User: My target is a SnoaL-like domain-containing protein from an unclassified Phenylobacterium.

Target sequence: MSAAENKRLMQTAFEALGRGDSRPYLDLLDDDFTFTITGQTPWSRTIAGKAAVRRELFGPLFAQFADQYTAQLVNLIAEGDTVVVEHRGCVTTKGGKLYNNEYCLVCRLENGKLKSVKEYADSLLVDRVLDPPPWAQAEGSA

Starting minibinder: DDDLDDDELEELAAAYAAELAALEESDDDDDDILRKKAAAYNAALMKMPNPEDEERFLELVRRLRR

Co-folded model of the target and the binder:
């Protein structure tokens, strides 16, 4: 698919996600989708597989939000099979803290499906505001 | 396999129903409650890979809230 069509797909998905509607974004995910959070926070790792990303990362992350997640889509840059998304989130956590991170997402698409996202964001804000993910609290993993 | 099994859907539905009940007992005004309910639904939706899971989830939620 063209860079322009990839850009349009990502724009539609992120505009909806920013107003609390995750369906267009979730519909784009490939079965082998991978998500990487960069940095050295408790959330920082690569998770492979759409089902794993949804159950282990997206679910626990969004479960911390006390209110509707909103976001401002700031910019989209597309070239080849890559779309870079810049956006600013805004949400209050169930702990009463403001989580208003700014993101640069390097996204790769193939055949109209989202293959990978690598998230760059303010790691200090993540560490100070979000509770650790389930895997960071687990002990005795085999 | 991407689908949630019955136990996973039951657990998700129970957690969501409990969150709704807590919101309905809160001191928040109606608009805040509605917005927070939408956020709770979105969090649950993140875990459901297909429309069939969502249909089953909503049926379970209705049973729990009767």
């Amino acid at each position: 698919m063209s860079a322009a069509e990839n850009k349009r797909l990502m724009q539609t998905a992120f505009e909806a996600l920013g107003r609390g509607d995750s369906r267009p974004y979730l519909d784009l995910l490939d079965d082998d989708f991978t998500f990487t959070i960069t940095g050295q926070t408790p959330w920082s790792r690569t998770i492979a597989g759409k089902a794993a990303v949804r159950r282990e990362l997206f679910g626990p992350l969004f479960a911390q939000f006390a209110d509707q997640y909103t976001a401002q889509l700031v910019n989209l840059i597309a070239e080849g099979d890559t779309v870079v998304v810049e956006h600013r989130g805004c949400v209050t956590t169930k702990g009463g803290k403001l989580y208003n991170n700014e993101y640069c997402l390097v996204c790769r698409l193939e055949n109209g499906k989202l293959k990978s996202v690598k998230e760059y964001a303010d790691s200090l804000l993540v560490d100070r505001v979000l509770d650790p993910p389930p895997w960071a609290q687990a002990e005795g993993s085999a | 396999d991407d689908d949630l099994d019955d136990d996973e859907l039951e657990e998700l539905a129970a957690a969501y129903a409990a969150e709704l009940a807590a919101l309905e007992e809160s001191d928040d005004d109606d608009d805040d409650i509605l917005r927070k309910k939408a956020a709770a639904y979105n969090a649950a939706l993140m875990k459901m890979p297909n429309p069939e899971d969502e249909e089953r989830f909503l049926e379970l939620v209705r049973r729990l809230r009767r």

All structures and effects on binding here come from computation rather than experiment.

Is the L45I+P49L+E54L variant worth synthesizing if my goal is tighter binding? Binder L45 rests against target R23 and makes a backbone hydrogen bond to target R54, which binder P49 grazes. Binder E54 forms a salt bridge with target R23.

Model: No, it is predicted to bind far worse. No reliable bound structure emerges, so there are no new contacts to inspect. Two mutations alter partners of target R23, and leucine cannot keep the salt bridge, which may contribute to the loss.

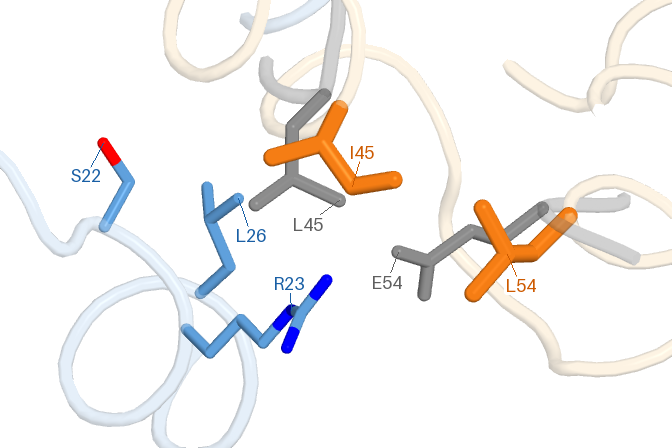
L45I+E54L laid onto the parent's pose, with old side chains gray, new ones orange, and target S22, R23 and L26 blue. Throughout, dashed lines are the polar contacts of just the one model drawn; the text follows the consensus of the predictions, so the two can differ.

User: I'm thinking about D28L, in a binder loop with no steady target contact. Worth it?

Model: Probably not; binding is predicted to fall. The variant's placement becomes uncertain, and the contacts do not explain why.

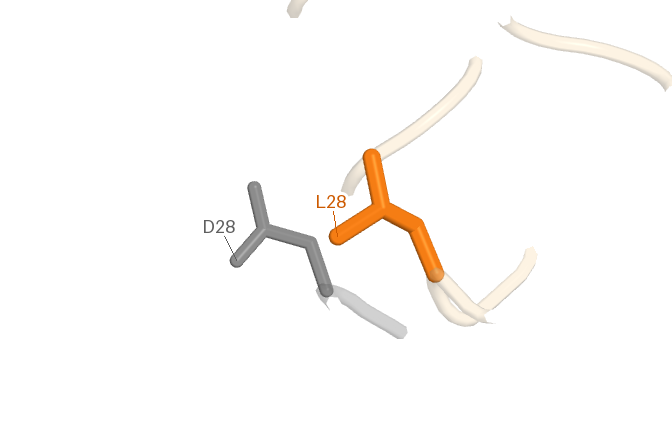
D28L, with no target residue near enough to draw.

User: Would L4D+N42Q+M46P lose grip on the target? Binder L4 touches target R55, and binder N42 hydrogen-bonds to target S22. Binder M46 nestles among target S22, L26, F58 and F62, with a backbone hydrogen bond to target R54.

Model: Yes, its predicted grip loosens greatly, with no dependable binding arrangement. M46P is a plausible culprit, since proline removes a long hydrophobic side chain and tends to disrupt helices, but the three mutations are not separated here.

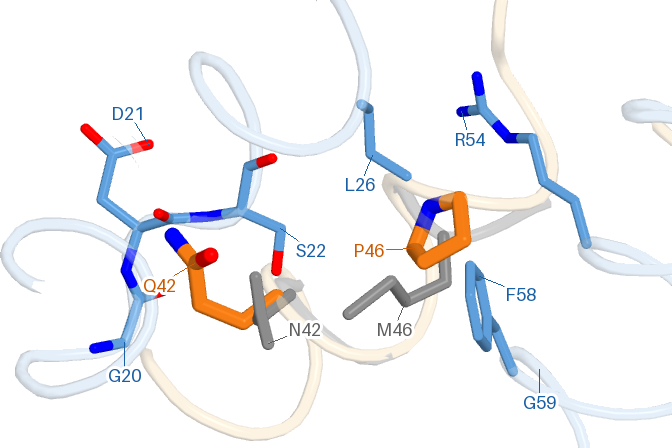
M46P+N42Q laid onto the parent's pose beside target G20, D21, S22, L26, R54, F58 and G59.

User: Is A39L worth making for tighter binding? A39, in the binder's second helix, sits against target D67.

Model: No, predicted binding is far weaker, and the complex cannot be modelled with confidence. Leucine probably needs more room than exists between this helix and the target loop.

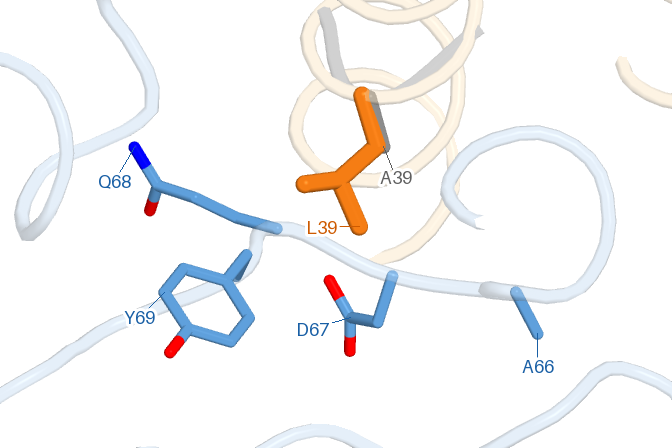
A39L laid onto the parent's pose beside target A66, D67, Q68 and Y69.

User: How about R35A+Y41M+P49D? Binder R35 lies against target D67 and Q68, forming a salt bridge with the aspartate. Binder Y41 and P49 only brush target R23 and R54, respectively.

Model: A large fall in binding is predicted, without a trustworthy bound structure. Losing the charge pair with target D67 is a reasonable explanation, though the other mutations may contribute.

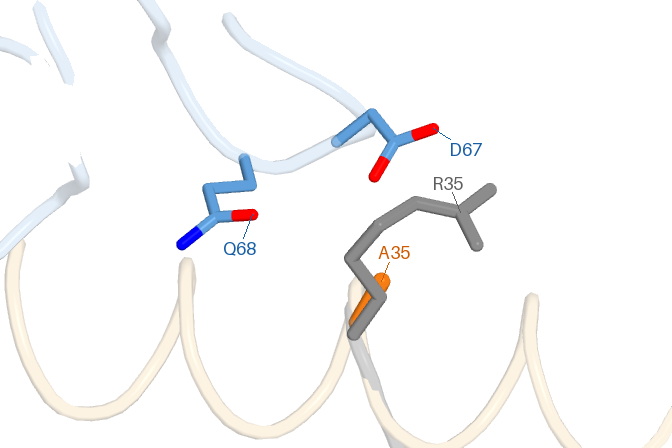
R35A laid onto the parent's pose beside target D67 and Q68.

User: Would D3Y+N42V+L45Y loosen the grip? Binder D3 grazes target R55, binder N42 bonds to target S22, and binder L45 contacts target R23 and R54.

Model: No, the predicted grip stays about the same, so the starting design remains the parent. Binder Y3 makes no steady contact, and V42 trades the hydrogen bond for packing against target F62. Binder Y45 keeps the old contacts and adds target L26. Extra packing may offset the lost bond.

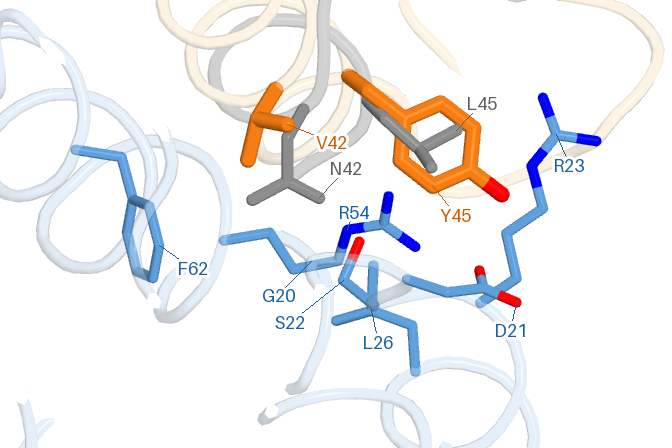
L45Y+N42V with target G20, D21, S22, R23, L26, R54 and F62.

User: Is N42Q+K47G+P51D worth synthesizing? Binder N42 bonds to target S22, binder K47 leans on target G59, and P51, in the binder's third helix, has no steady partner.

Model: Yes, likely worth it. Predicted binding improves greatly, and this becomes the parent. Binder Q42 keeps the bond to target S22, adds hydrogen bonds to the backbones of target G20 and Y69, and packs against target F62, Q68 and Y69. Binder G47 and D51 only skim the surface. Binder A38 and L45 gain contact with target Q68 and L26, respectively, while binder M46 loses its backbone bond.

Glutamine's extra methylene plausibly lets its amide reach the target backbone, although the gain belongs to all three mutations together. N42Q also appears in the unfavorable L4D+N42Q+M46P, so context matters.

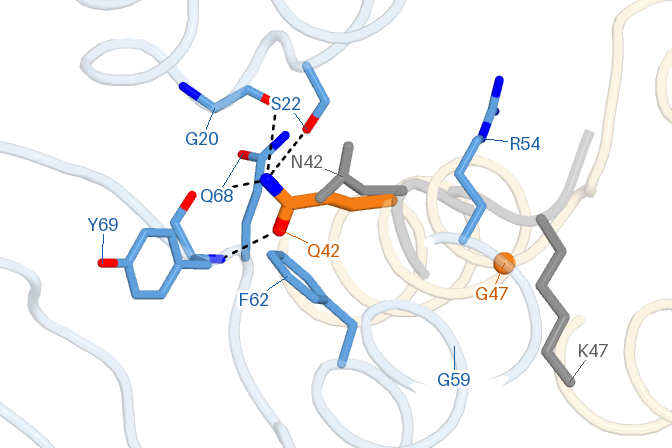
N42Q+K47G with target G20, S22, R54, G59, F62, Q68 and Y69.

User: I'm considering P49D on this new parent, where the loop proline rests on target A51 and R55. Worth it?

Model: Not for binding; little change is expected, so the proline stays. Binder D49 still touches target A51 and forms a salt bridge with target R55, but binder L4 loses that arginine. Binder D51 pairs with target R54 while approaching the like-charged target D27. These gains and losses may cancel.

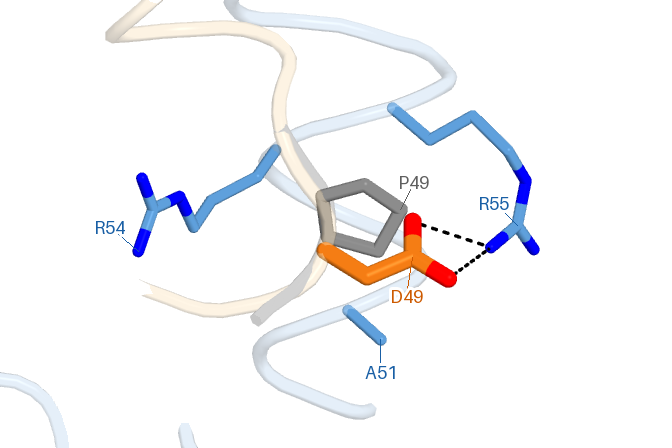
P49D with target A51, R54 and R55.

User: Would D3Q cost any grip? D3, near the binder's N-terminus, only brushes target R55.

Model: No, the modelled grip is essentially unchanged, and the parent stays. Binder Q3 has no lasting target contact, suggesting this side chain contributes little.

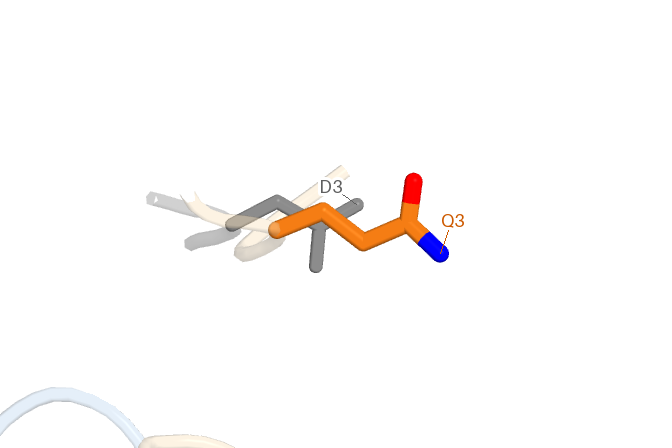
D3Q, with no target residue near enough to draw.

User: Should I synthesize A38H+M46K+E54D for tighter binding? Binder A38 touches target Q68, binder M46 sits among target L26, F58 and F62, and binder E54 pairs with target R23.

Model: No, it is predicted to bind far worse and finds no convincing placement. Putting charged lysine into a hydrophobic patch is probably costly, though the other two mutations could also hurt.

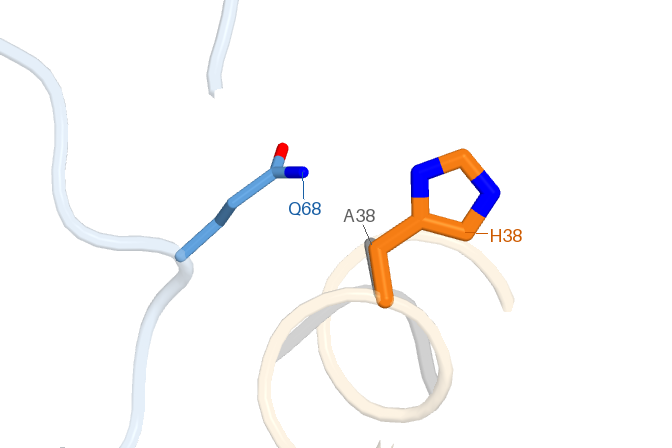
A38H laid onto the parent's pose beside target Q68.

User: What about E54D alone, shortening the third-helix residue that pairs with target R23? Worth it?

Model: Probably not; weaker binding is predicted. Binder D54 keeps the salt bridge. Elsewhere, binder M46 gains target S22 and binder D51 pairs with target R54, while binder L4 loses target R55. The shorter acid may shift the binder to preserve its bridge, but the contacts give no clear explanation.

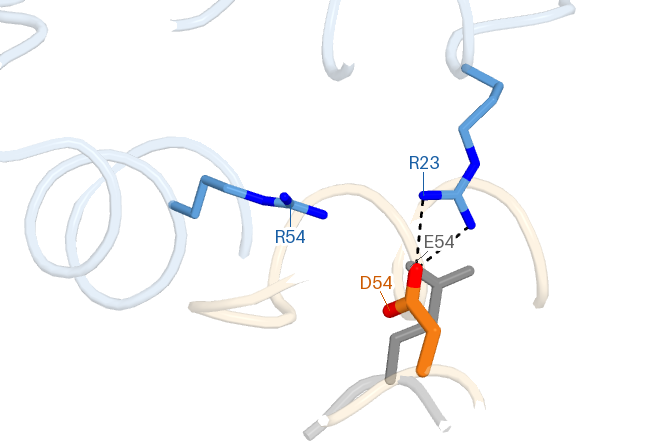
E54D with target R23 and R54.

User: If D2N+R35I+M48F were made, would it lose grip? Binder D2 has no steady contact in this parent, R35 pairs with target D67, and binder M48 makes a backbone hydrogen bond to target R54.

Model: Yes, a much looser grip is predicted. Binder N2 grazes target A51, and binder F48 keeps the backbone bond. Binder I35 touches target D67 but cannot complement its charge, a likely contributor. Binder D51 also nears target D27, which may add repulsion.

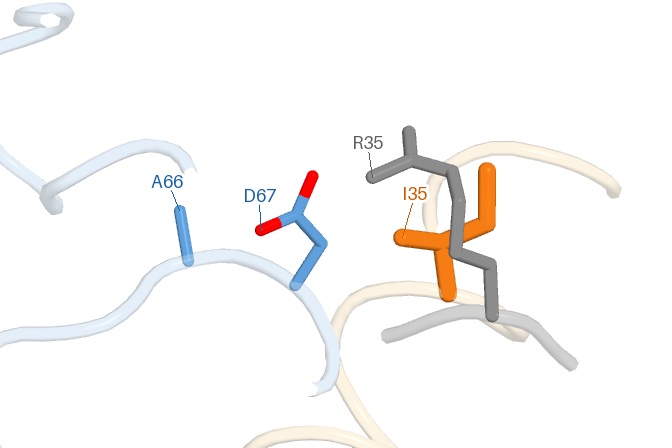
R35I with target A66 and D67.

User: Is D2G+R35H+E54D worth making? It changes the unengaged binder D2 and the salt-bridge partners of target D67 and R23.

Model: No, it is expected to bind worse. Binder G2 brushes target A51, binder H35 touches target D67 without a salt bridge, and binder D54 keeps its bridge. Histidine is mostly neutral and may replace arginine poorly, but E54D alone already lowers predicted binding, so the share due to R35H is unclear.

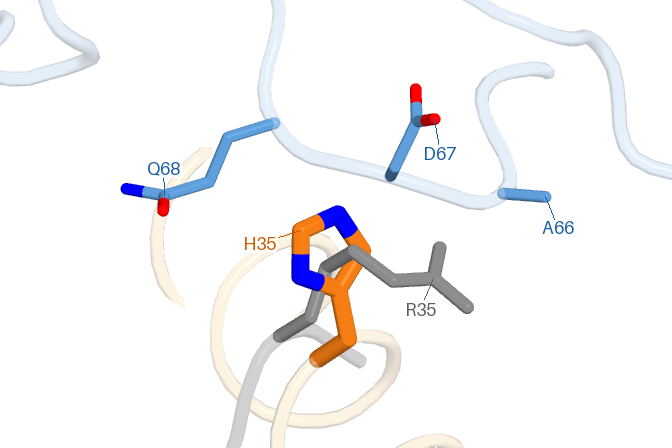
R35H with target A66, D67 and Q68.

User: I'm thinking about L45D. The leucine lies across target R23 and L26, with a backbone bond to target R54. Worth it?

Model: Probably not; computed binding drops. Binder D45 keeps the backbone bond and hydrogen-bonds to target S22, while binder Q42 loses its own bond to that serine. The leucine's packing disappears, suggesting that nonpolar surface suits this spot better than an acid, despite the nearby arginine.

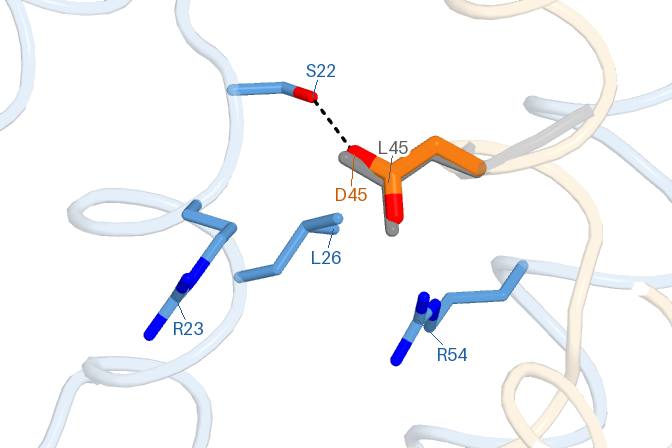
L45D with target S22, R23, L26 and R54.

User: Would A43Y+P49I+D51E weaken the hold? Binder A43 touches target F62, binder P49 rests on target A51 and R55, and binder D51 grazes target R23.

Model: Yes, the predicted hold weakens greatly. Binder Y43 reaches target G59, F62 and A63, binder I49 makes a backbone bond to target R54, and binder E51 has no steady partner. Binder L4 and L45 lose target R55 and L26, respectively. The bulky tyrosine may wedge the surfaces apart, though its effect is not isolated.

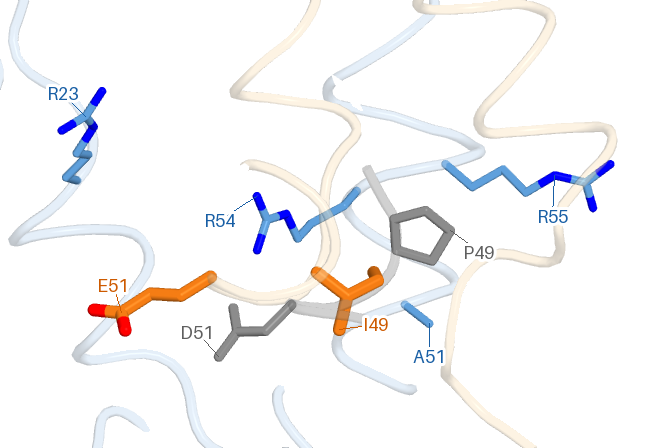
P49I+D51E with target R23, A51, R54 and R55.

User: Does Q42N+L45W+G47M merit synthesis? Binder Q42 hydrogen-bonds to target G20, S22 and Y69, binder L45 covers target R23 and L26, and binder G47 skims target R54, R55 and G59.

Model: No, far weaker binding is predicted, with no reliable complex. Asparagine may be too short to span those hydrogen bonds, and the two larger side chains may crowd the interface.

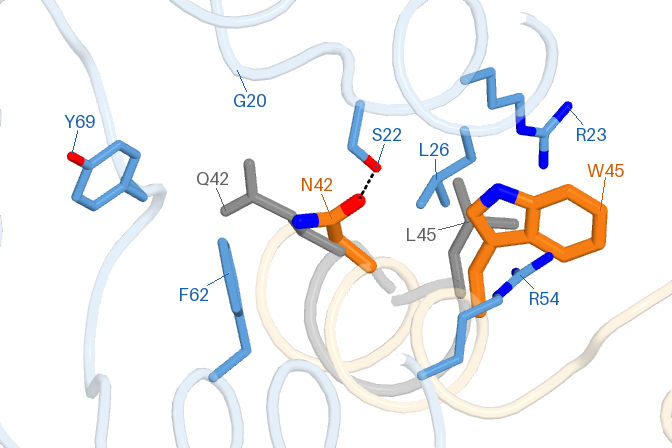
Q42N+L45W laid onto the parent's pose beside target G20, S22, R23, L26, R54, F62 and Y69.

User: And A38L, where the binder's second helix meets target Q68? Worth it?

Model: Probably not; binding is predicted to decline. Binder L38 still touches target Q68, but binder L4 loses target R55 and binder D51 approaches target D27. The extra bulk may nudge the binder into a less favorable position.

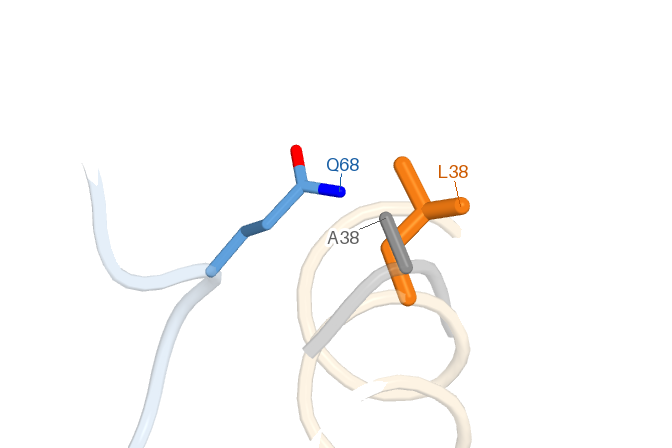
A38L with target Q68.

User: If A39G were made, would it lose grip? The alanine sits against target D67.

Model: No, its grip is predicted to tighten, and it becomes the parent. Binder G39 only grazes target D67 and Q68, while binder R35 adds packing against target D67. Binder Q42 trades packing against target Q68 for target G20, and binder M46 gains target S22. Glycine usually costs helix stability, but removing the methyl may let this helix settle closer. Limited room would also explain A39L.

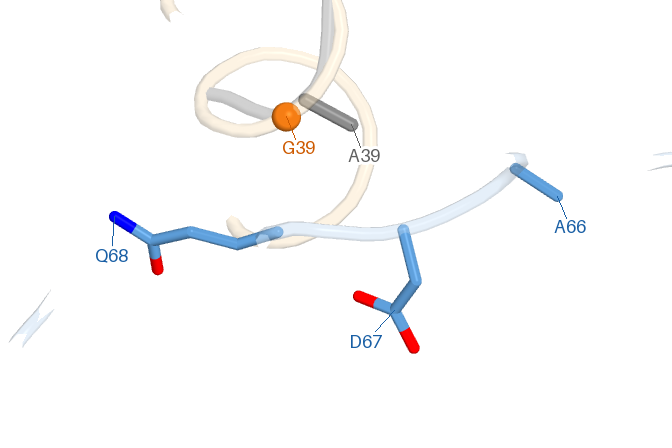
A39G with target A66, D67 and Q68.

User: Is D1S+L12A+L45R worth synthesizing? Binder D1 and L12 have no steady target contacts, while L45 covers target R23 and L26 and makes a backbone bond to target R54.

Model: No, it is predicted to bind worse than the parent. Binder S1 and A12 remain unengaged. Binder R45 keeps the backbone bond, but loses target L26 and puts positive charge against target R23. Binder Q42 also loses its bond to target S22. Repulsion and lost packing are plausible causes, though L12A could affect the binder's fold.

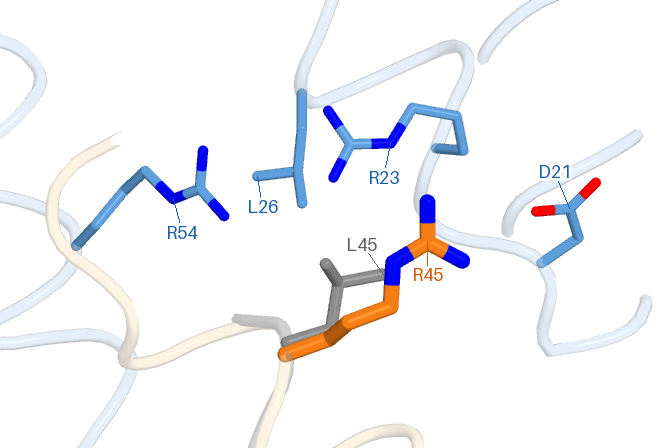
L45R with target D21, R23, L26 and R54.

User: Which design comes out best, and what does this target want from a binder?

Model: The best carries A39G+N42Q+K47G+P51D, with a confidently modelled interface and far better predicted binding than the start.

Final sequence: DDDLDDDELEELAAAYAAELAALEESDDDDDDILRKKAGAYQAALMGMPNDEDEERFLELVRRLRR

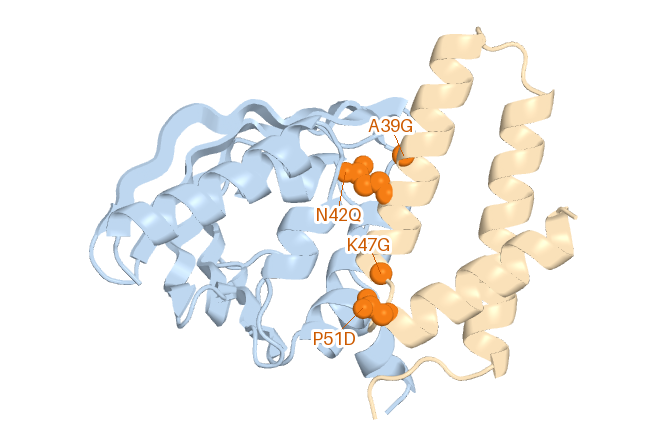
The whole final complex, with the target pale blue, the binder pale orange and side chains that differ from the start as orange spheres.

The predictions favor an interface built on the binder's second helix. Glutamine at binder position 42 reaches target S22 and the backbones of target G20 and Y69. Hydrophobic side chains at binder 45 and 46, here leucine and methionine, cover target R23, L26, F58 and F62. Small residues suit the close approaches: glycine at binder 39, alanine at 38 and, less certainly, alanine at 43 and glycine at 47.

Around this core, the predictions favor long, complementary charged side chains, with binder R35 facing target D67 and binder E54 facing target R23. Binder E8 and E19 also pair with target R55 and K94, though no variant tests them.

They argue against added bulk at binder 38 or 39, an acid at 45 and a shorter acid at 54. On the weaker evidence of combined mutations, they also discourage arginine at binder 45, lysine or proline at 46, and removing the arginine at 35.